Target, a CTLH domain-containing protein from oak (Quercus), possibly a single domain of it: MAAPNQNRELLYMITQFLEHENLTEAARTLERESCFYFNIRYFEDLVHNGSFGEAEEYVDGFTTIHENLFSTKIYFELRKQKFFETLQDGARCKALTMLIQEFGDFAPYNRSFSAEAAALLTLDDFRHHQSLAGHGDVNEARRSVMNDIRRCLHANPVFQGKLQPPNIRSTLQQAIMLANSGNNNQQQNGVGGNGCPAPPSNYNGFSFSGRN

Starting design, a 94-residue minibinder: EEIFNLNSKFFEKLFKIQIQRPNFLERAKKRFKKLLEEMDEIIKNAKNEEEQEEREKEKKMLKKIIKETLKELKERRKRYGGNDEDFEEIFEII

Modelled complex:
Amino acid sequence: MAAPNQNRELLYMITQFLEHENLTEAARTLERESCFYFNIRYFEDLVHNGSFGEAEEYVDGFTTIHENLFSTKIYFELRKQKFFETLQDGARCKALTMLIQEFGDFAPYNRSFSAEAAALLTLDDFRHHQSLAGHGDVNEARRSVMNDIRRCLHANPVFQGKLQPPNIRSTLQQAIMLANSGNNNQQQNGVGGNGCPAPPSNYNGFSFSGRN
Amino acid sequence: EEIFNLNSKFFEKLFKIQIQRPNFLERAKKRFKKLLEEMDEIIKNAKNEEEQEEREKEKKMLKKIIKETLKELKERRKRYGGNDEDFEEIFEII
Repeated sequence: MAAPNQNRELLYMITQFLEHENLTEAARTLERESCFYFNIRYFEDLVHNGSFGEAEEYVDGFTTIHENLFSTKIYFELRKQKFFETLQDGARCKALTMLIQEFGDFAPYNRSFSAEAAALLTLDDFRHHQSLAGHGDVNEARRSVMNDIRRCLHANPVFQGKLQPPNIRSTLQQAIMLANSGNNNQQQNGVGGNGCPAPPSNYNGFSFSGRN
Repeated sequence: EEIFNLNSKFFEKLFKIQIQRPNFLERAKKRFKKLLEEMDEIIKNAKNEEEQEEREKEKKMLKKIIKETLKELKERRKRYGGNDEDFEEIFEII
């Protein structure tokens, strides 16, 4: 069991350090293994980019497919949208593989779903009708999926207290008040021994270069 | 049950249009047969015996799903064997 707020705040600061150092995979792994914080912005980016397998892998760190109905629904929406996009791309054999490998888990909840989804494999003219249902593009469909999943995340007791990042500012303010003057040691220029070379000055927090 | 459904207006509309076509069930059977043949090629080209056995197991599951799907399609077509004019109007929008 993780200790209360102090562990979450420390873990979050470590996560931010890892991100600053471009060690983003380590940050995500820390989140998944510690279960202290579900990074919903990262998850939303995965869904918006169509990276449904990675999104499912991230969720696997926090819950399992059959833990409760809200958890099951999250997995279902991810796999369903992945299947729809595969059909719309015309990759019927790949969609068939997904139907066999990924939708059997939902049989206890809807006995006929696999047969209903398999019926879609028989359809012609996907491109001809794709805008008729009011879902004109993939981005709108992905947004709708994310809205459904967001509701499931907020309603799911597994994620209670985990959807907001810890507020480290109040902890720092308390430490400053206890220490009287904030940092005891603002910017000491001492030649204090442990010379690190100057870090590279080329940090761009908005753009991570993908050359890890 | 109601939470774990297709819930896609696009695919629901597309399906309603096509299920009323006179040769829909024959085309569905042909497409499933073609998909099974594609699985046979995947099985034939499996890298090792473990993969081959897994693909064979998947093929058996697919056959079961196809049988249920065709049964449901027959029942739905009887149940919703509605007015052909309604579906013809939708086709005219194309």

The site is mostly helical. The binder's opening loop and helix 1 cover nonpolar target residues including Phe76, Phe84, Leu120 and Phe126, while helices 2 and 3 lie against target Leu96, Ile100, Ala115 and Thr122. All structures and binding effects here are computed, not measured in a laboratory.

Problem: What does Ile3Pro + Asn5Ser do in the binder's opening loop?

Solution: Predicted binding is about the same, so the starting design stays. Pro3 loses a backbone hydrogen bond to target Lys73, while Ser5 bonds to target Glu116 instead of Lys80. The gains and losses may cancel.

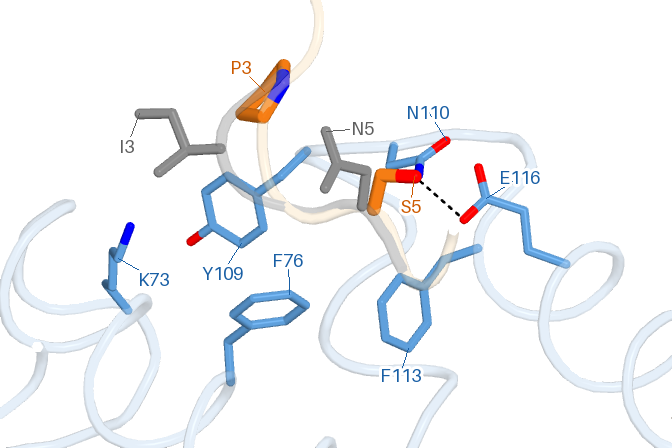
Ile3Pro + Asn5Ser near target Lys73 and Glu116, with old side chains gray, new ones orange and target residues blue. The close-ups each come from a single predicted structure, whose polar contacts are dashed; a bond that most other predictions lack is treated as absent in the text.

Problem: How does Glu1Arg + Leu6Tyr + Phe15Asn + Glu38Arg fare?

Solution: Computed binding goes down sharply, and the variant cannot be placed reliably. Tyrosine may overfill Leu6's niche among target Phe84, Phe113 and Leu120, and polar asparagine may poorly replace Phe15 against target Leu123.

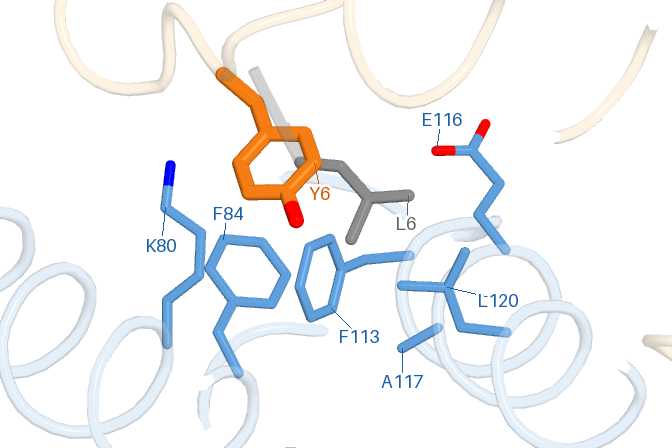
Leu6Tyr, overlaid on the earlier pose, among target Phe84, Phe113 and Leu120.

Problem: What follows from Phe11Leu + Lys13Arg in helix 1?

Solution: Predicted binding is far weaker, with no dependable bound structure. Phe11 spanned target Phe84, Leu87, Leu120 and Phe126, a surface leucine probably cannot cover. Changing Lys13, which touched target Leu132, could also contribute.

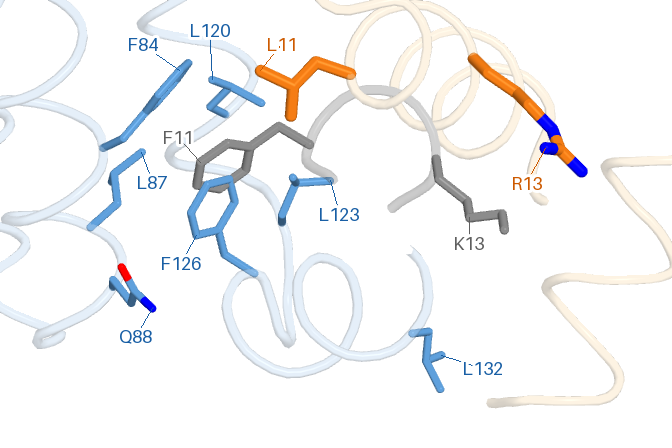
Phe11Leu + Lys13Arg beside target Phe84, Phe126 and Leu132.

Problem: What about Ile3Pro + Gln18Lys?

Solution: This is expected to be a much weaker binder, of uncertain placement. Gln18, in helix 1, hydrogen-bonded to the backbone of target Asp124. Since Pro3 was tolerated alongside Ser5, the lysine is the likelier cause.

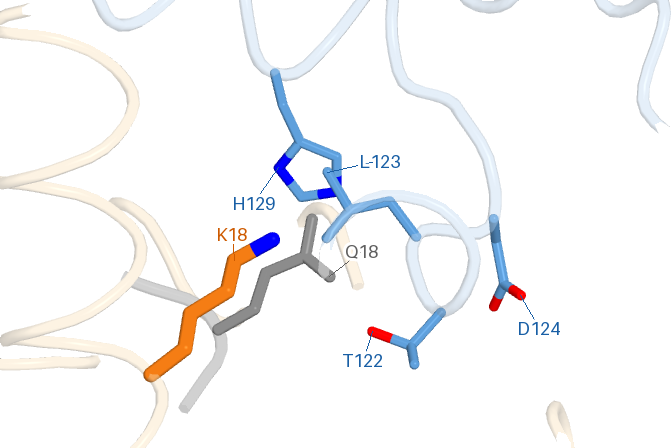
Gln18Lys near target Leu123 and Asp124.

Problem: What is the effect of Phe4Tyr + Leu6Val + Phe11Trp + Leu73Tyr?

Solution: The set is predicted to diminish binding greatly, leaving no trustworthy complex. Binder Phe4, Leu6 and Phe11 all nestled against target aromatic rings. Adding a hydroxyl, shortening a chain and enlarging a ring together plausibly spoils that fit.

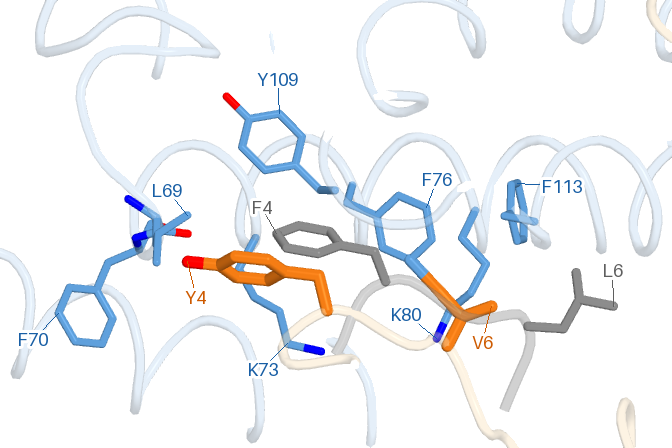
Phe4Tyr + Leu6Val near target Phe76, Tyr109 and Phe113.

Problem: How does Phe4Met + Glu58Leu compare with the best design so far?

Solution: Computed binding falls steeply, and the bound arrangement is unclear. Methionine lacks the flat ring that lay against target Phe76 and Tyr109, while leucine in helix 3 cannot reproduce Glu58's hydrogen bond to target Gln101. Either could matter.

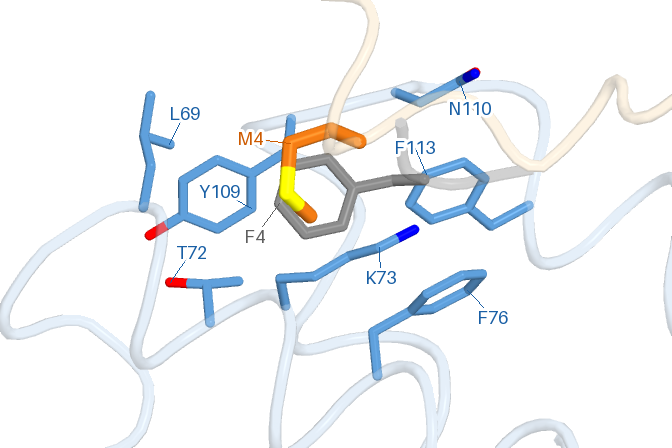
Phe4Met among target Leu69, Phe76 and Tyr109.

Problem: What does Thr69Ala + Glu72Ile do in helix 3?

Solution: The pair is predicted to boost binding and is carried forward. Glu72 sat near target Glu116, another negative charge. Ile72 instead rests against that residue and target Ala115, probably replacing repulsion with nonpolar contact. Ala69 gives up a hydrogen bond to the target backbone but still touches target Ala115 and Ala118.

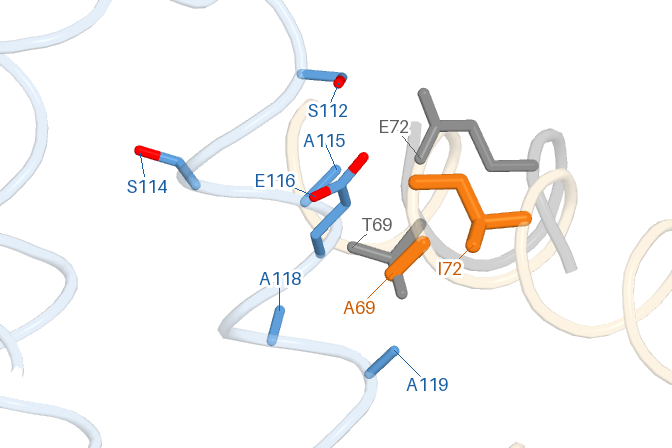
Thr69Ala + Glu72Ile facing target Ala115, Glu116 and Ala118.

Problem: What happens with Asn5Ser + Lys13Arg + Phe24Tyr + Met39Lys?

Solution: Predicted binding is stronger, and all four mutations are kept. In helix 2, Tyr24's hydroxyl allows hydrogen bonding to target Thr122, which phenylalanine only grazed. Lys39 trades nonpolar contacts for a hydrogen bond to target Thr97. These bonds may explain the gain, since Ser5 merely preserves a backbone bond to target Lys80 and Arg13 lets go of target Leu132 and His135.

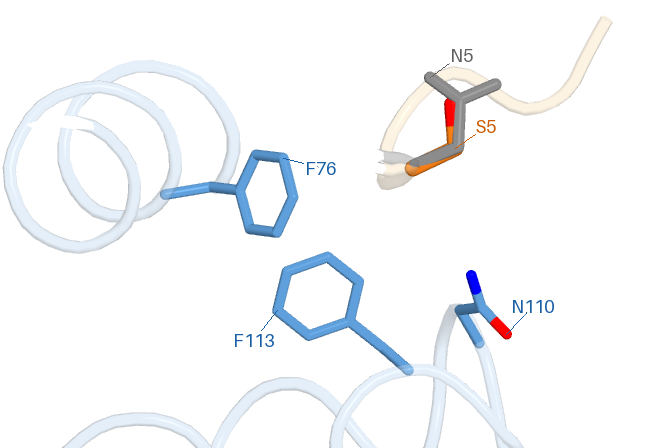
Asn5Ser near target Phe76, Asn110 and Phe113.

Problem: How does Ala69Val + Ile93Gln fare?

Solution: Computed binding goes down substantially. Val69 additionally reaches target Ala119, while binder position 93 makes no lasting contact either way. A branched side chain may crowd this close approach, but the similarly sized threonine fitted earlier, so the contacts leave the size of the loss unexplained.

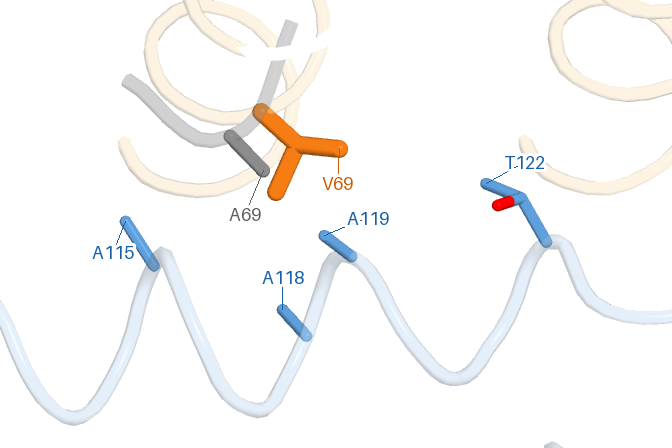
Ala69Val facing target Ala115, Ala118 and Ala119.

Problem: What follows from Glu2Ser + Phe11Leu + Gln18Lys + Glu58Asp?

Solution: The variant is expected to be a far weaker binder. Leu11 retains target Leu120 but loses Phe84, Leu87 and Phe126, and Lys18 loses the bond to target Asp124's backbone. Both observations support the earlier suspicions without isolating either mutation.

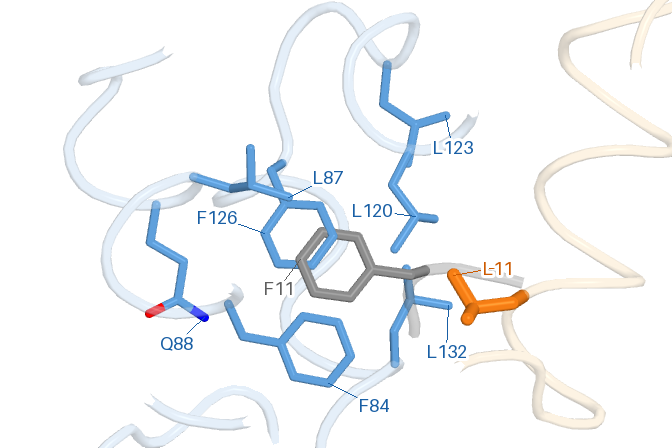
Phe11Leu among target Phe84, Leu87, Leu120 and Phe126.

Problem: What does Glu58Asp + Leu62Gly do in helix 3?

Solution: Computed binding goes up, making this the best design so far. The shorter Asp58 keeps the hydrogen bond to target Gln101 and adds contact with target Ile100. Gly62 surrenders nearly all of leucine's contact with target Leu96, Leu99 and Ile100. Less bulk might let the helix settle better, though the contacts do not clearly explain the gain.

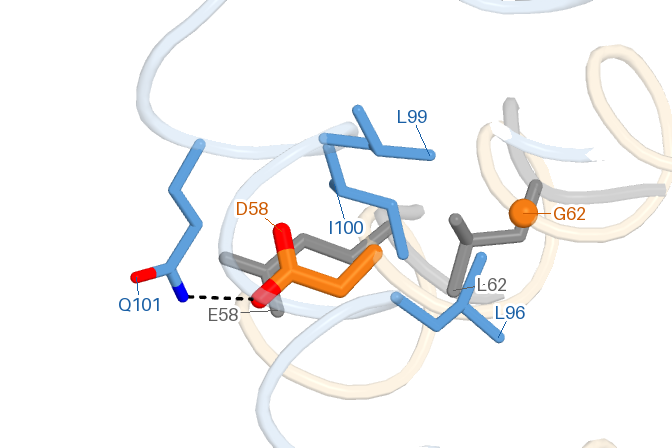
Glu58Asp + Leu62Gly beside target Leu96, Ile100 and Gln101.

Problem: What about Ile66Leu + Gly81Phe?

Solution: Predicted binding is essentially unchanged, and neither mutation is kept. Leu66, in helix 3, meets target Leu96 more fully, perhaps offset by binder Phe32 losing target Ala118 and Leu121. Phe81, in a loop, finds no consistent partner.

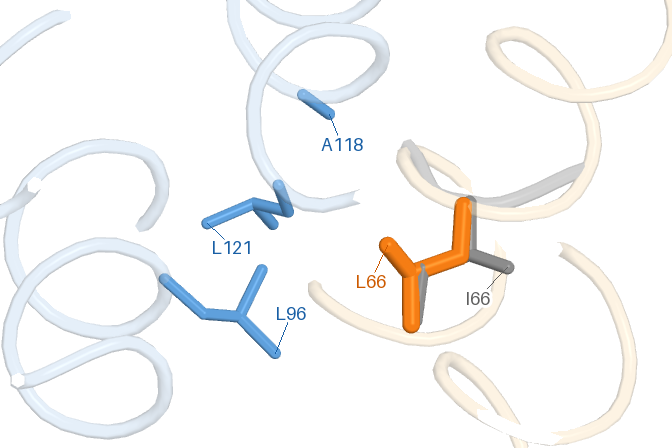
Ile66Leu near target Leu96, Ala118 and Leu121.

Problem: What is the effect of Leu6Gln + Arg31Trp?

Solution: The pair is predicted to diminish binding severely. Gln6 abandons leucine's nonpolar niche and hydrogen-bonds to target Glu77. In helix 2, Trp31 makes a hydrogen bond to target Asp124 where arginine made a salt bridge, and bonds to the target backbone disappear. Both changes look costly.

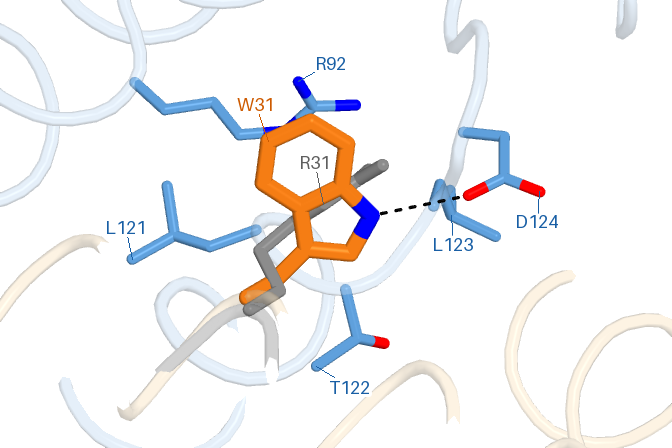
Arg31Trp beside target Arg92, Thr122 and Asp124.

Problem: What happens with Glu1Thr + Leu6Ser + Leu14Phe + Glu68Ser?

Solution: Predicted binding is weaker. Small, polar Ser6 loses leucine's contacts, and Thr1 drops a backbone bond to target Tyr109. Phe14 shifts onto target Ala119 and Leu120, and binder Arg76 gains a salt bridge with target Glu116, which may make this loss milder than in other variants lacking Leu6.

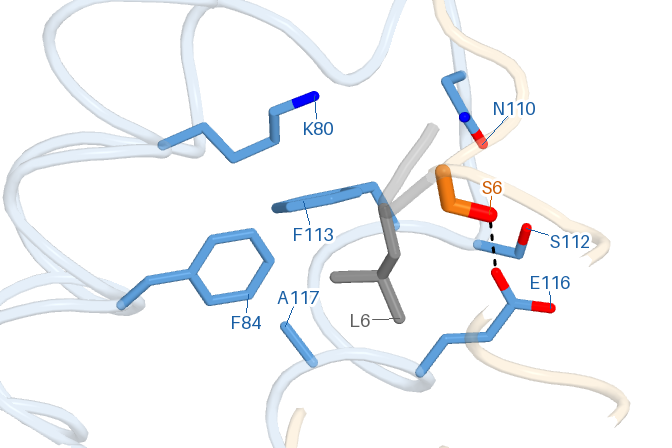
Leu6Ser near target Lys80, Phe84 and Phe113.

Problem: How does Leu6Thr + Phe32Gln fare?

Solution: This is expected to be a much weaker binder. Thr6 keeps the backbone bond to target Lys80 but no longer reaches target Phe84 or Leu120. In helix 2, Gln32 only brushes target Thr122, whereas phenylalanine also covered target Ala118 and Leu121. Lost nonpolar contact in both places is the likely reason.

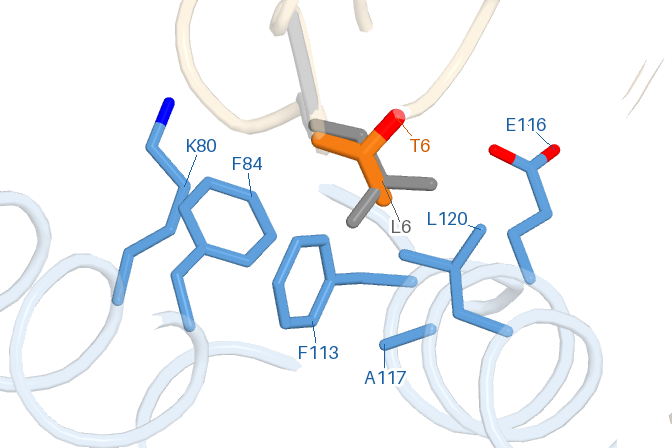
Leu6Thr among target Lys80, Phe84, Phe113 and Leu120.

The best design overall carries Asn5Ser + Lys13Arg + Phe24Tyr + Met39Lys + Glu58Asp + Leu62Gly + Thr69Ala + Glu72Ile. Its interface is modelled with confidence, and its predicted binding is far stronger than the starting design's.

Final sequence: EEIFSLNSKFFERLFKIQIQRPNYLERAKKRFKKLLEEKDEIIKNAKNEEEQEEREKDKKMGKKIIKEALKILKERRKRYGGNDEDFEEIFEII

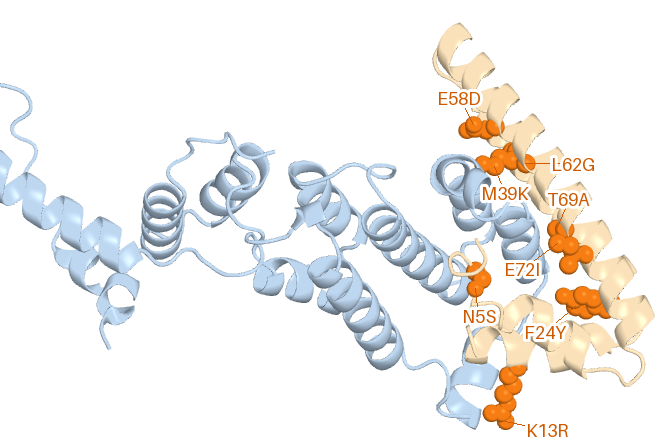
The whole final complex, with the target pale blue, the binder pale orange and side chains that differ from the start as orange spheres.

Because mutations always came in groups, preferences at single positions are inferences. The predictions favor nonpolar binder anchors: aromatic Phe4 against target Phe76 and Tyr109, Leu6 and Phe11 against target Phe84 and Leu120, and Phe32 over target Ala118 and Leu121. Around these, they favor polar side chains with partners, pairing binder Gln18 and Arg31 with target Asp124, and binder Tyr24, Lys39 and Asp58 with target Thr122, Thr97 and Gln101, respectively.

On helix 3, they favor small residues at positions 62 and 69 and a nonpolar one at 72. They argue against placing negative charge beside target Glu116, shrinking the binder's Phe11, or making its positions 6 and 32 polar.